# Nanobody variants against a Pop8-like protein from Agaricomycetidae

The surface covered by the nanobody combined β-strands, neighboring helices and a loop near the C-terminus, with both hydrophobic and charged side chains. It belonged to the ribonucleases P/MRP subunit Pop8-like domain-containing protein of Agaricomycetidae. All structures and binding outcomes described here were predicted computationally, not measured.

Target sequence: MLKSNHHYLHLALQPRVPGALSIRQSIHEALLESFGITGGSIHLDVLWVSDDGSEIVLRVDPQDASNVLAAATVSSSPKMQLIKESPFLPSLLSRDVIF

Starting nanobody: EVQLVESGGGLVQPGRSLTLSCAASGFSVAYSLLGWYRQAPGKQRELVAAILDDHTYYADSVKGRFTISRDNAKNSIYLQMNSLRPEDTALYYCARFRGLRLDEIPGVWGQGTQVTVSS

Here is the predicted structure of the unmutated complex.
């Protein structure tokens, strides 16, 4: 049985962000503040940004997911809230979507 | 400004192949849920294929014949259409979805490129 090498976080953002680079930097800074140099070395990918910049999907290594989520949720610029998390990207999407 | 520009359409005989291209500007295809729709004369526009990251979706009518792909360096997506049939004749549109739901109307559309499959 294949095991996922990824974890996906679907987050709501307030205020909206202009793009993926902005939010990547904000999460990186939150990780540095929360966990120091160890947090700063965590790899994360932004996979999707909604049209209006109010939502994102991140991909991280499974062992880092809880730290990334913790750092994101204490951030205030932007505020980030978890909508859903999953080891499989399709389960974050519409129930009518088959990837 | 956000734009999608399709190209590669044409007149082809049944059984032949064609590749459609969609160049994006004003946003990155790498962070977008993108797809191809088609509209045949007198019919509603229908979703043909979609891609997010390394995940793809295909309508049943095109599975095994069409392949969607993405090239982040060229900020483009493609539709490889093999084994073309007369019923594939349509105006093909590239589109960007508003959210993660494929059953919602996309927010950005290209102008379309005509594919005509005829003897």
């Amino acid at each position: 049985m294949l095991k996922s090498n990824h974890h996906y976080l679907h987050l709501a953002l307030q205020p909206r962000v202009p793009g993926a680079l902005s939010i990547r930097q904000s999460i990186h800074e939150a990780l540095l503040e929360s966990f120091g140099i160890t947090g700063g070395s965590i790899h994360l990918d932004v996979l999707w940004v909604s049209d209006d910049g109010s939502e994102i999907v991140l991909r991280v290594d499974p062992q880092d997911a809880s730290n990334v989520l913790a750092a994101a949720t204490v951030s205030s610029s932007p505020k980030m809230q978890l909508i859903k998390e999953s080891p499989f990207l399709p389960s974050l999407l519409s129930r009518d979507v088959i990837f | 400004e956000v734009q999608l520009v399709e190209s590669g359409g044409g007149l082809v005989q049944p059984g032949r192949s064609l590749t459609l291209s969609c160049a994006a500007s004003g946003f990155s295809v790498a962070y977008s849920l993108l797809g191809w729709y088609r509209q045949a004369p007198g019919k509603q526009r229908e979703l043909v294929a979609a891609i997010l990251d390394d995940h793809t979706y295909y309508a049943d009518s095109v599975k095994g014949r069409f392949t969607i792909s993405r090239d982040n360096a060229k900020n483009s997506i493609y539709l490889q259409m093999n084994s073309l049939r007369p019923e594939d004749t349509a105006l093909y549109y590239c589109a960007r979805f508003r959210g993660l739901r494929l059953d919602e109307i996309p927010g950005v559309w290209g102008q379309g490129t005509q594919v005509t499959v005829s003897s």

Residues were numbered sequentially along each chain, not by an antibody scheme. Each trial mutated the best design so far, the incumbent, and was compared with it.

## 1. Y31W

Y31W, in CDR1, was computed to be neutral and was not kept. Like tyrosine, tryptophan lay against target Ala20, Val46 and Leu47 and shared a backbone hydrogen bond with target Val49. It added a hydrogen bond to the Val46 backbone, while binder Leu52 lost contact with target Leu89.

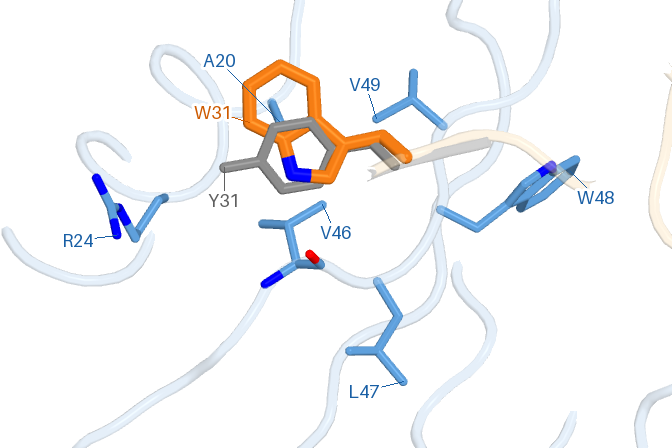
Y31W near target Ala20, Val46, Leu47 and Val49, with the old side chain gray, the new one orange and target residues blue. Throughout, dashed lines are the polar contacts of just the one model drawn; some don't hold up in repeat predictions, and the text doesn't count them.

## 2. L33K, R98G and L100K

Together, L33K in CDR1 and R98G and L100K in CDR3 were computed to be strongly unfavorable. Binder Leu33 had grazed target Trp48, Arg98 had paired backbones with target Asp51, and Leu100 had rested on target Trp48 and Leu93. The variant could not be placed reliably. Charge on a hydrophobic patch was a plausible cause, but no mutation was isolated.

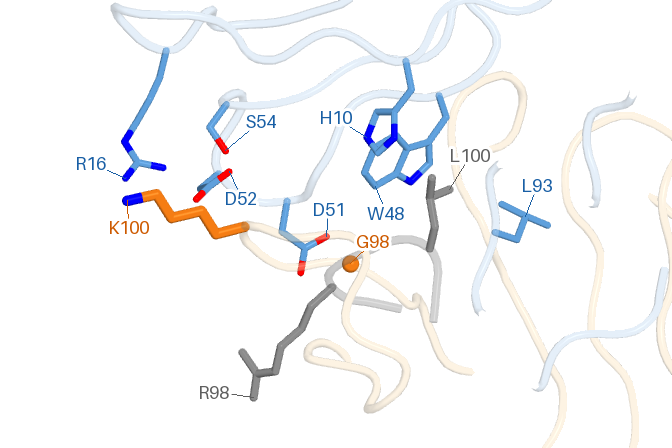
L100K and R98G overlaid on the incumbent's pose, near target Trp48, Asp51 and Leu93.

## 3. L52M

The CDR2 mutation L52M was computed to make little difference, so leucine stayed. Both side chains contacted target Trp48 and Leu89, suggesting that either hydrophobic residue suited the site. Binder Leu100 also reached target Val57.

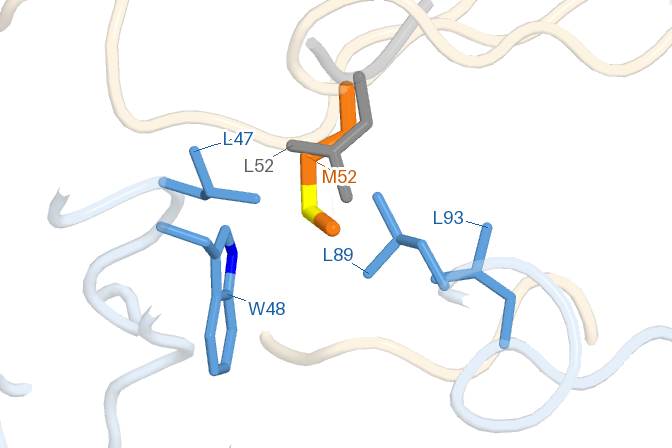
L52M beside target Trp48 and Leu89.

## 4. A30E

A30E, in CDR1, was computed to be favorable and entered the incumbent. Alanine and glutamate alike only brushed target Leu47, and binder Leu52 lost its contact with target Leu89. The contacts did not explain the gain.

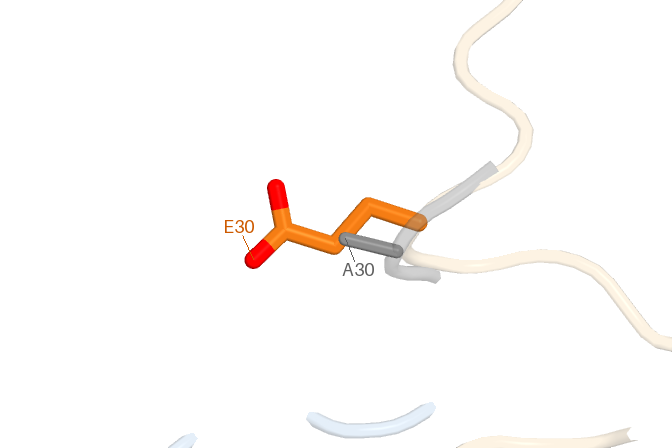
A30E, with no target residue near enough to be drawn.

## 5. H55Y, T56G and E104R

The combination of H55Y and T56G in CDR2 with E104R in CDR3 was computed to be favorable, and all three were carried forward. Binder His55 had touched target Leu89 and Pro90, whereas Tyr55 lay on target Pro90 and Leu93. Binder positions 56 and 104 made no lasting contact before or after. The tyrosine ring may have suited this nonpolar surface, although its contribution was not separated.

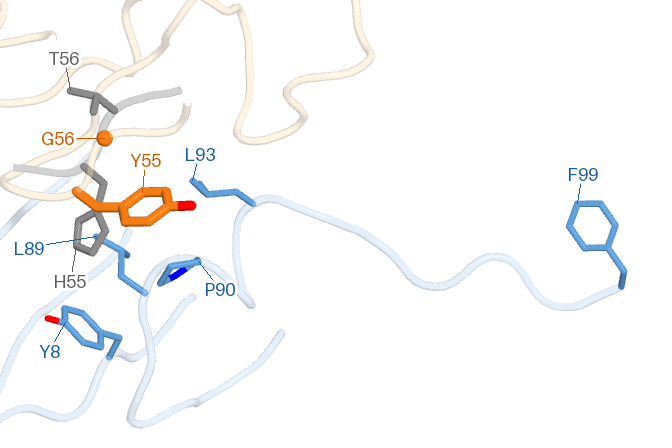
H55Y and T56G near target Leu89, Pro90 and Leu93.

## 6. L100Y

In CDR3, L100Y was computed to be strongly unfavorable. Tyrosine retained leucine's contacts with target His10, Trp48, Val57 and Leu93, reached target Leu92 and hydrogen-bonded to His10. Binder Tyr31 and Tyr55 gained contacts too. These additions did not explain the loss; possibly the bulky, polar-tipped ring fitted poorly.

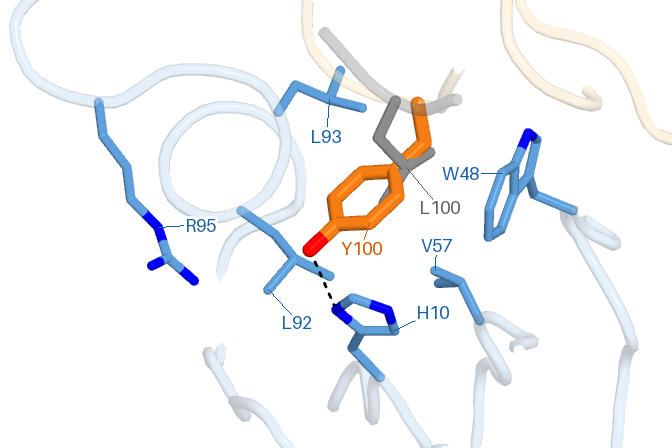
L100Y among target His10, Trp48, Val57, Leu92 and Leu93.

## 7. Y31F

Y31F was computed to be neutral, leaving the incumbent unchanged. Phenylalanine preserved the packing against target Ala20 and Val46 and the backbone bond to target Val49, so the tyrosine hydroxyl appeared dispensable.

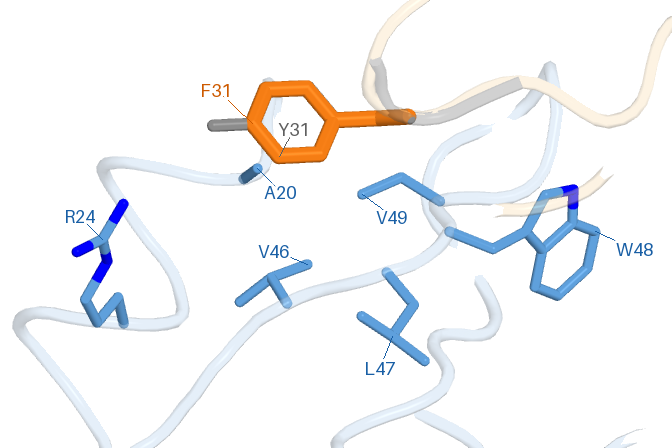
Y31F beside target Ala20, Val46 and Val49.

## 8. G99T

G99T, in CDR3, was computed to be favorable and was adopted. Threonine, like glycine, scarcely met target Trp48. However, binder Leu100 gained contact with target Leu92 and a backbone bond with target Ser94, and binder Arg101 bonded to the backbone of target Asp96. The less flexible residue may have helped by reshaping the loop.

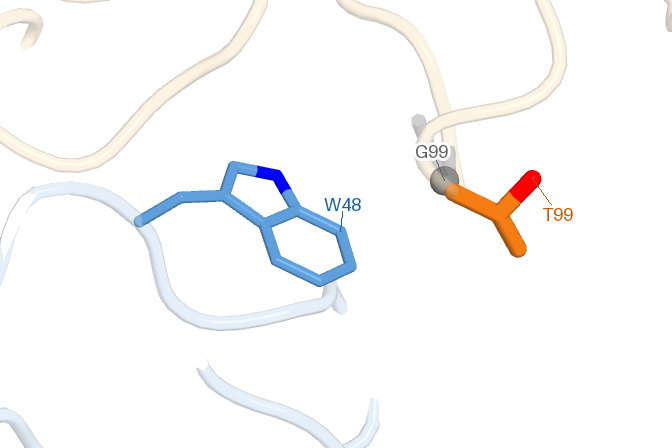
G99T beside target Trp48.

## 9. Y31F, L33W and R101L

A variant carrying Y31F, L33W and R101L was computed to be unfavorable. Binder Phe31 kept tyrosine's contacts, and Trp33 pressed on target Leu93, which leucine had only skimmed. In CDR3, Leu101 lay against target Ser94 and Arg95 but lacked arginine's bond to target Asp96. Hydrogen bonds from binder Tyr57 to target Arg95 and from binder Leu100 to target Ser94 also vanished, perhaps outweighing the new packing.

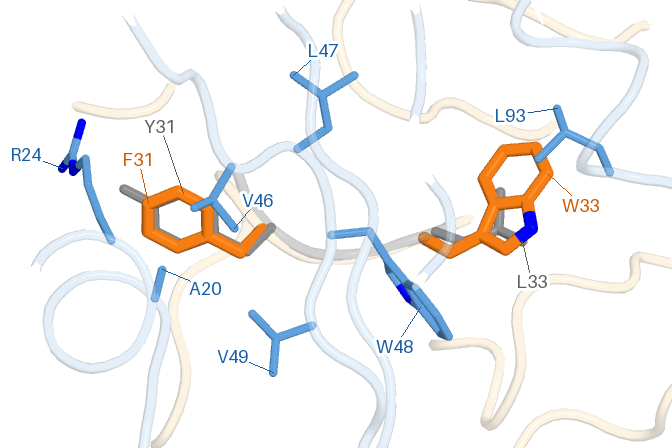
Y31F and L33W near target Ala20, Val46, Trp48 and Leu93.

## 10. Y55H, Y57N and F97V

Y55H and Y57N in CDR2, with F97V in CDR3, were computed to be highly unfavorable. Binder His55 exchanged target Leu93 for Leu89, and Asn57 lost tyrosine's packing and hydrogen bond with target Arg95. Binder position 97 remained marginal to target Asp51. Binder residues 101 to 103 also lost contacts, suggesting a looser predicted hold on the target's C-terminal loop.

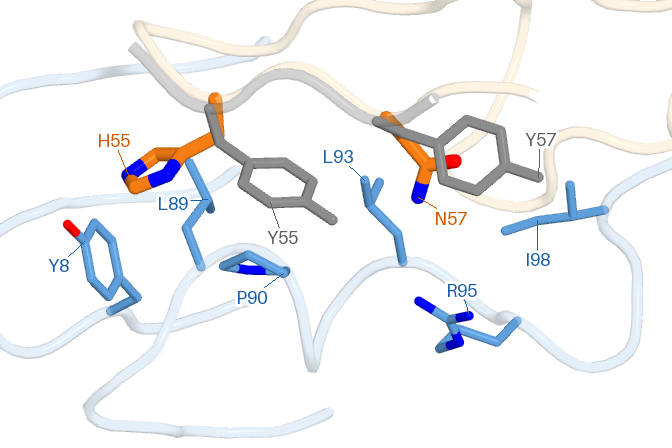
Y55H and Y57N near target Leu89, Pro90, Leu93 and Arg95.

## 11. L100N

L100N was computed to be strongly unfavorable. Leucine had contacted target His10, Trp48, Leu92 and Leu93 and paired backbones with Ser94. Asparagine kept only the Trp48 packing and bonded to the Leu92 backbone. The nanobody shifted, losing bonds to target Arg95 and Asp96. A polar amide apparently could not replace a hydrophobic side chain of similar size.

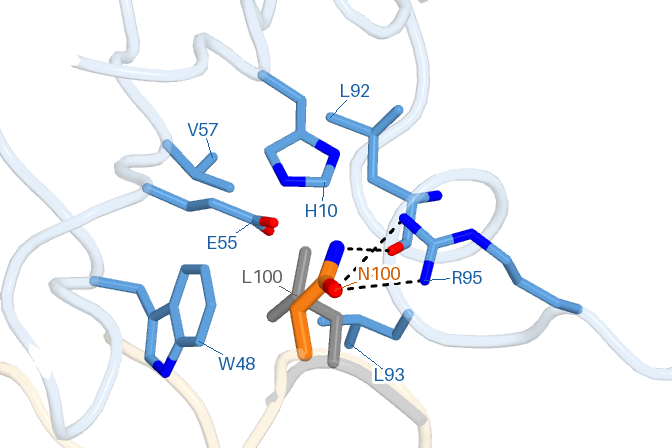
L100N among target His10, Trp48, Leu92 and Leu93.

## 12. Y57E, T99G and R101N

Y57E, T99G and R101N were jointly computed to be favorable, giving a new incumbent with glycine restored at position 99, still hardly touching target Trp48. Binder Glu57 replaced tyrosine's contacts with a salt bridge to target Arg95. Binder Asn101 lay against that arginine and hydrogen-bonded to target Asp96, whose backbone Arg101 had engaged.

Salt bridges also formed from binder Asp103 to target Arg95 and from binder Arg104 to target Asp96. This charge pairing plausibly outweighed the approach of Asp103 to the similarly charged Asp96.

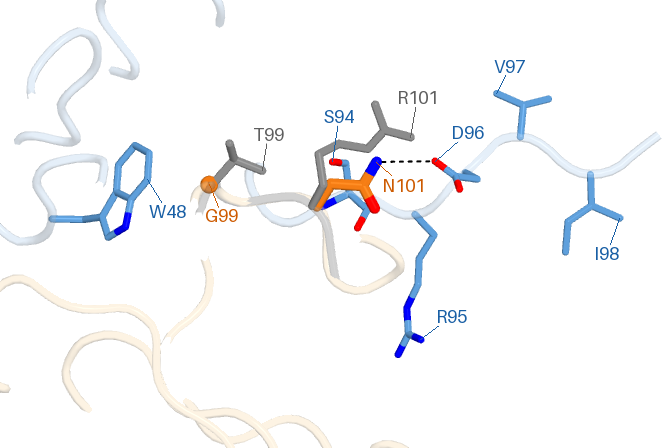
R101N and T99G near target Trp48, Arg95 and Asp96.

## 13. E30K, Y31H and L100K

Combining E30K, Y31H and L100K was computed to be highly unfavorable. Binder Glu30 had been peripheral, but Tyr31 had covered target Ala20 and Val46, and Leu100 the patch around target Trp48. No dependable pose emerged, so new contacts could not be assigned.

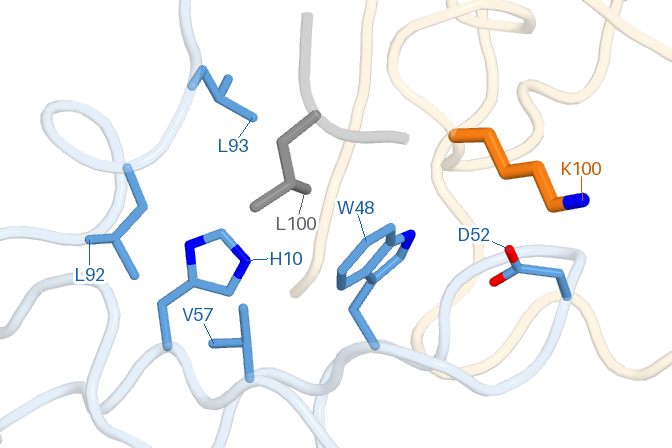
L100K overlaid on the incumbent's pose, near target His10, Trp48, Leu92 and Leu93.

## 14. L100K

On its own, L100K was computed to be strongly unfavorable. Lysine left leucine's hydrophobic site and lay near target Arg16, another positive charge. In the shifted pose, binder Leu102 took over target His10 and Trp48, and binder Glu57 lost its salt bridge. This mutation could therefore have accounted for much of the loss in trials 2 and 13.

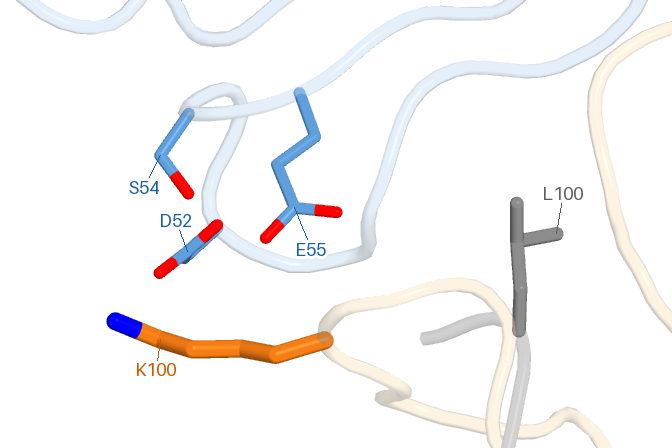
L100K near target Asp52, Ser54 and Glu55, with the incumbent overlaid on the new pose.

## 15. E30M, E57A and N101S

The set E30M, E57A and N101S was computed to be unfavorable. Binder position 30 stayed peripheral. Ala57 traded the salt bridge with target Arg95 for contact with target Phe99, and binder Ser101 merely grazed target Ser94, losing asparagine's contacts. Weaker polar pairing was a likely cause, though the mutations were not separated.

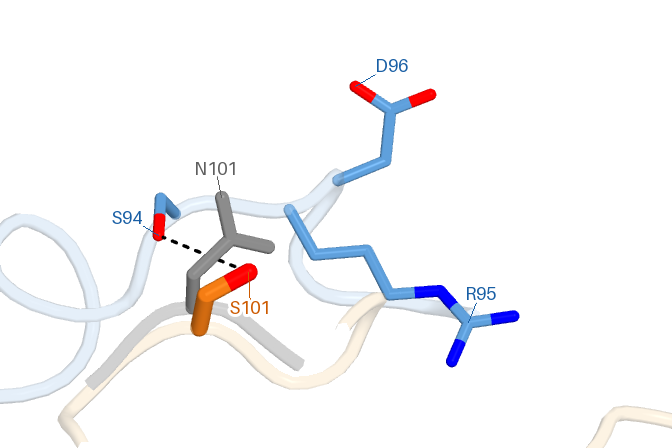
N101S beside target Ser94, Arg95 and Asp96.

## 16. R96H

At the base of CDR3, R96H was computed to be unfavorable. Histidine, shorter and mostly uncharged, did not sustain arginine's salt bridge with target Asp51. Binder Arg98 lost its backbone bond to that aspartate, and binder Asn101 and Arg104 lost contacts, suggesting that the bridge helped position the loop.

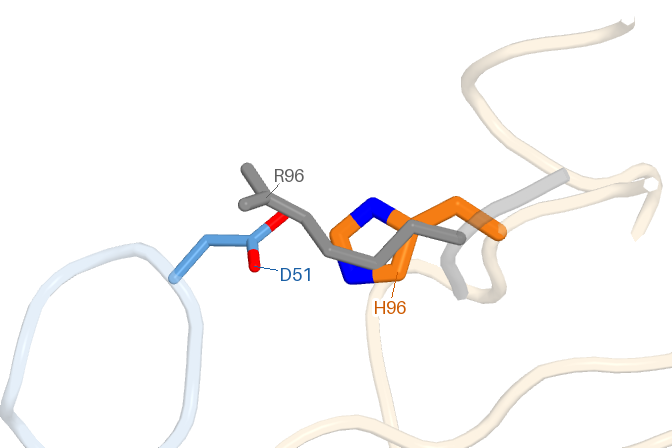
R96H beside target Asp51.

## 17. N101R

Reverting position 101 through N101R was computed to be unfavorable. Arginine only brushed the target loop, where asparagine had engaged Arg95 and Asp96, and binder Asp103 lost its salt bridge to target Arg95. The compact amide thus appeared to fit this background better.

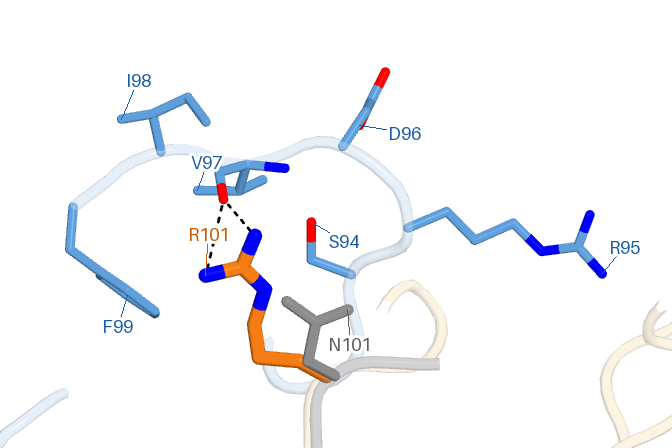
N101R near target Ser94, Arg95, Asp96 and Ile98.

## The final design and the target's preferences

The best design was that of trial 12, computed to be far more favorable than the start. It carried A30E, H55Y, T56G, Y57E, R101N and E104R, and its interface was predicted with confidence.

Final nanobody: EVQLVESGGGLVQPGRSLTLSCAASGFSVEYSLLGWYRQAPGKQRELVAAILDDYGEYADSVKGRFTISRDNAKNSIYLQMNSLRPEDTALYYCARFRGLNLDRIPGVWGQGTQVTVSS

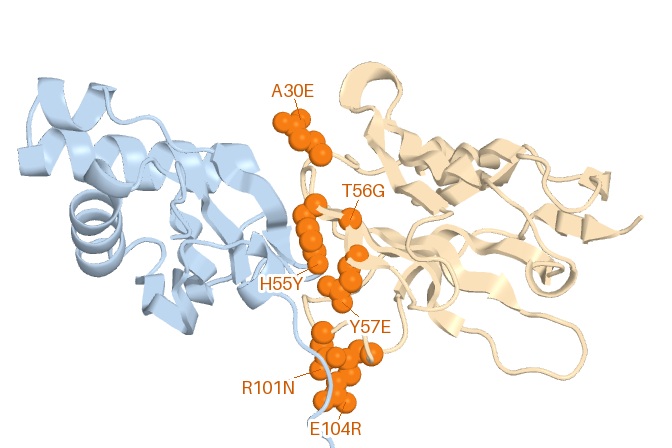
The final complex, with the target pale blue, the binder pale orange and side chains that differ from the start as orange spheres.

Above all, the predictions favored leucine at binder position 100, against target His10, Trp48, Leu92 and Leu93. Around it they accepted any of three aromatic residues at binder position 31, over target Ala20 and Val46, and leucine or methionine at binder position 52. Binder Tyr55, on target Pro90 and Leu93, was favored only as part of a group of mutations, and binder Glu30 was favored without an evident contact.

The favored design also matched the target's charges. Binder Arg96 paired with target Asp51, binder Glu57 and Asp103 with target Arg95, and binder Arg104 with target Asp96, supported by the small amide of binder Asn101. Binder Asp53 bridged to target Arg59 but was never varied. The predictions disfavored a charged, polar or bulky aromatic residue at binder position 100, histidine at 96 and, within this charge network, arginine at 101. Additional contacts alone did not ensure better predicted binding.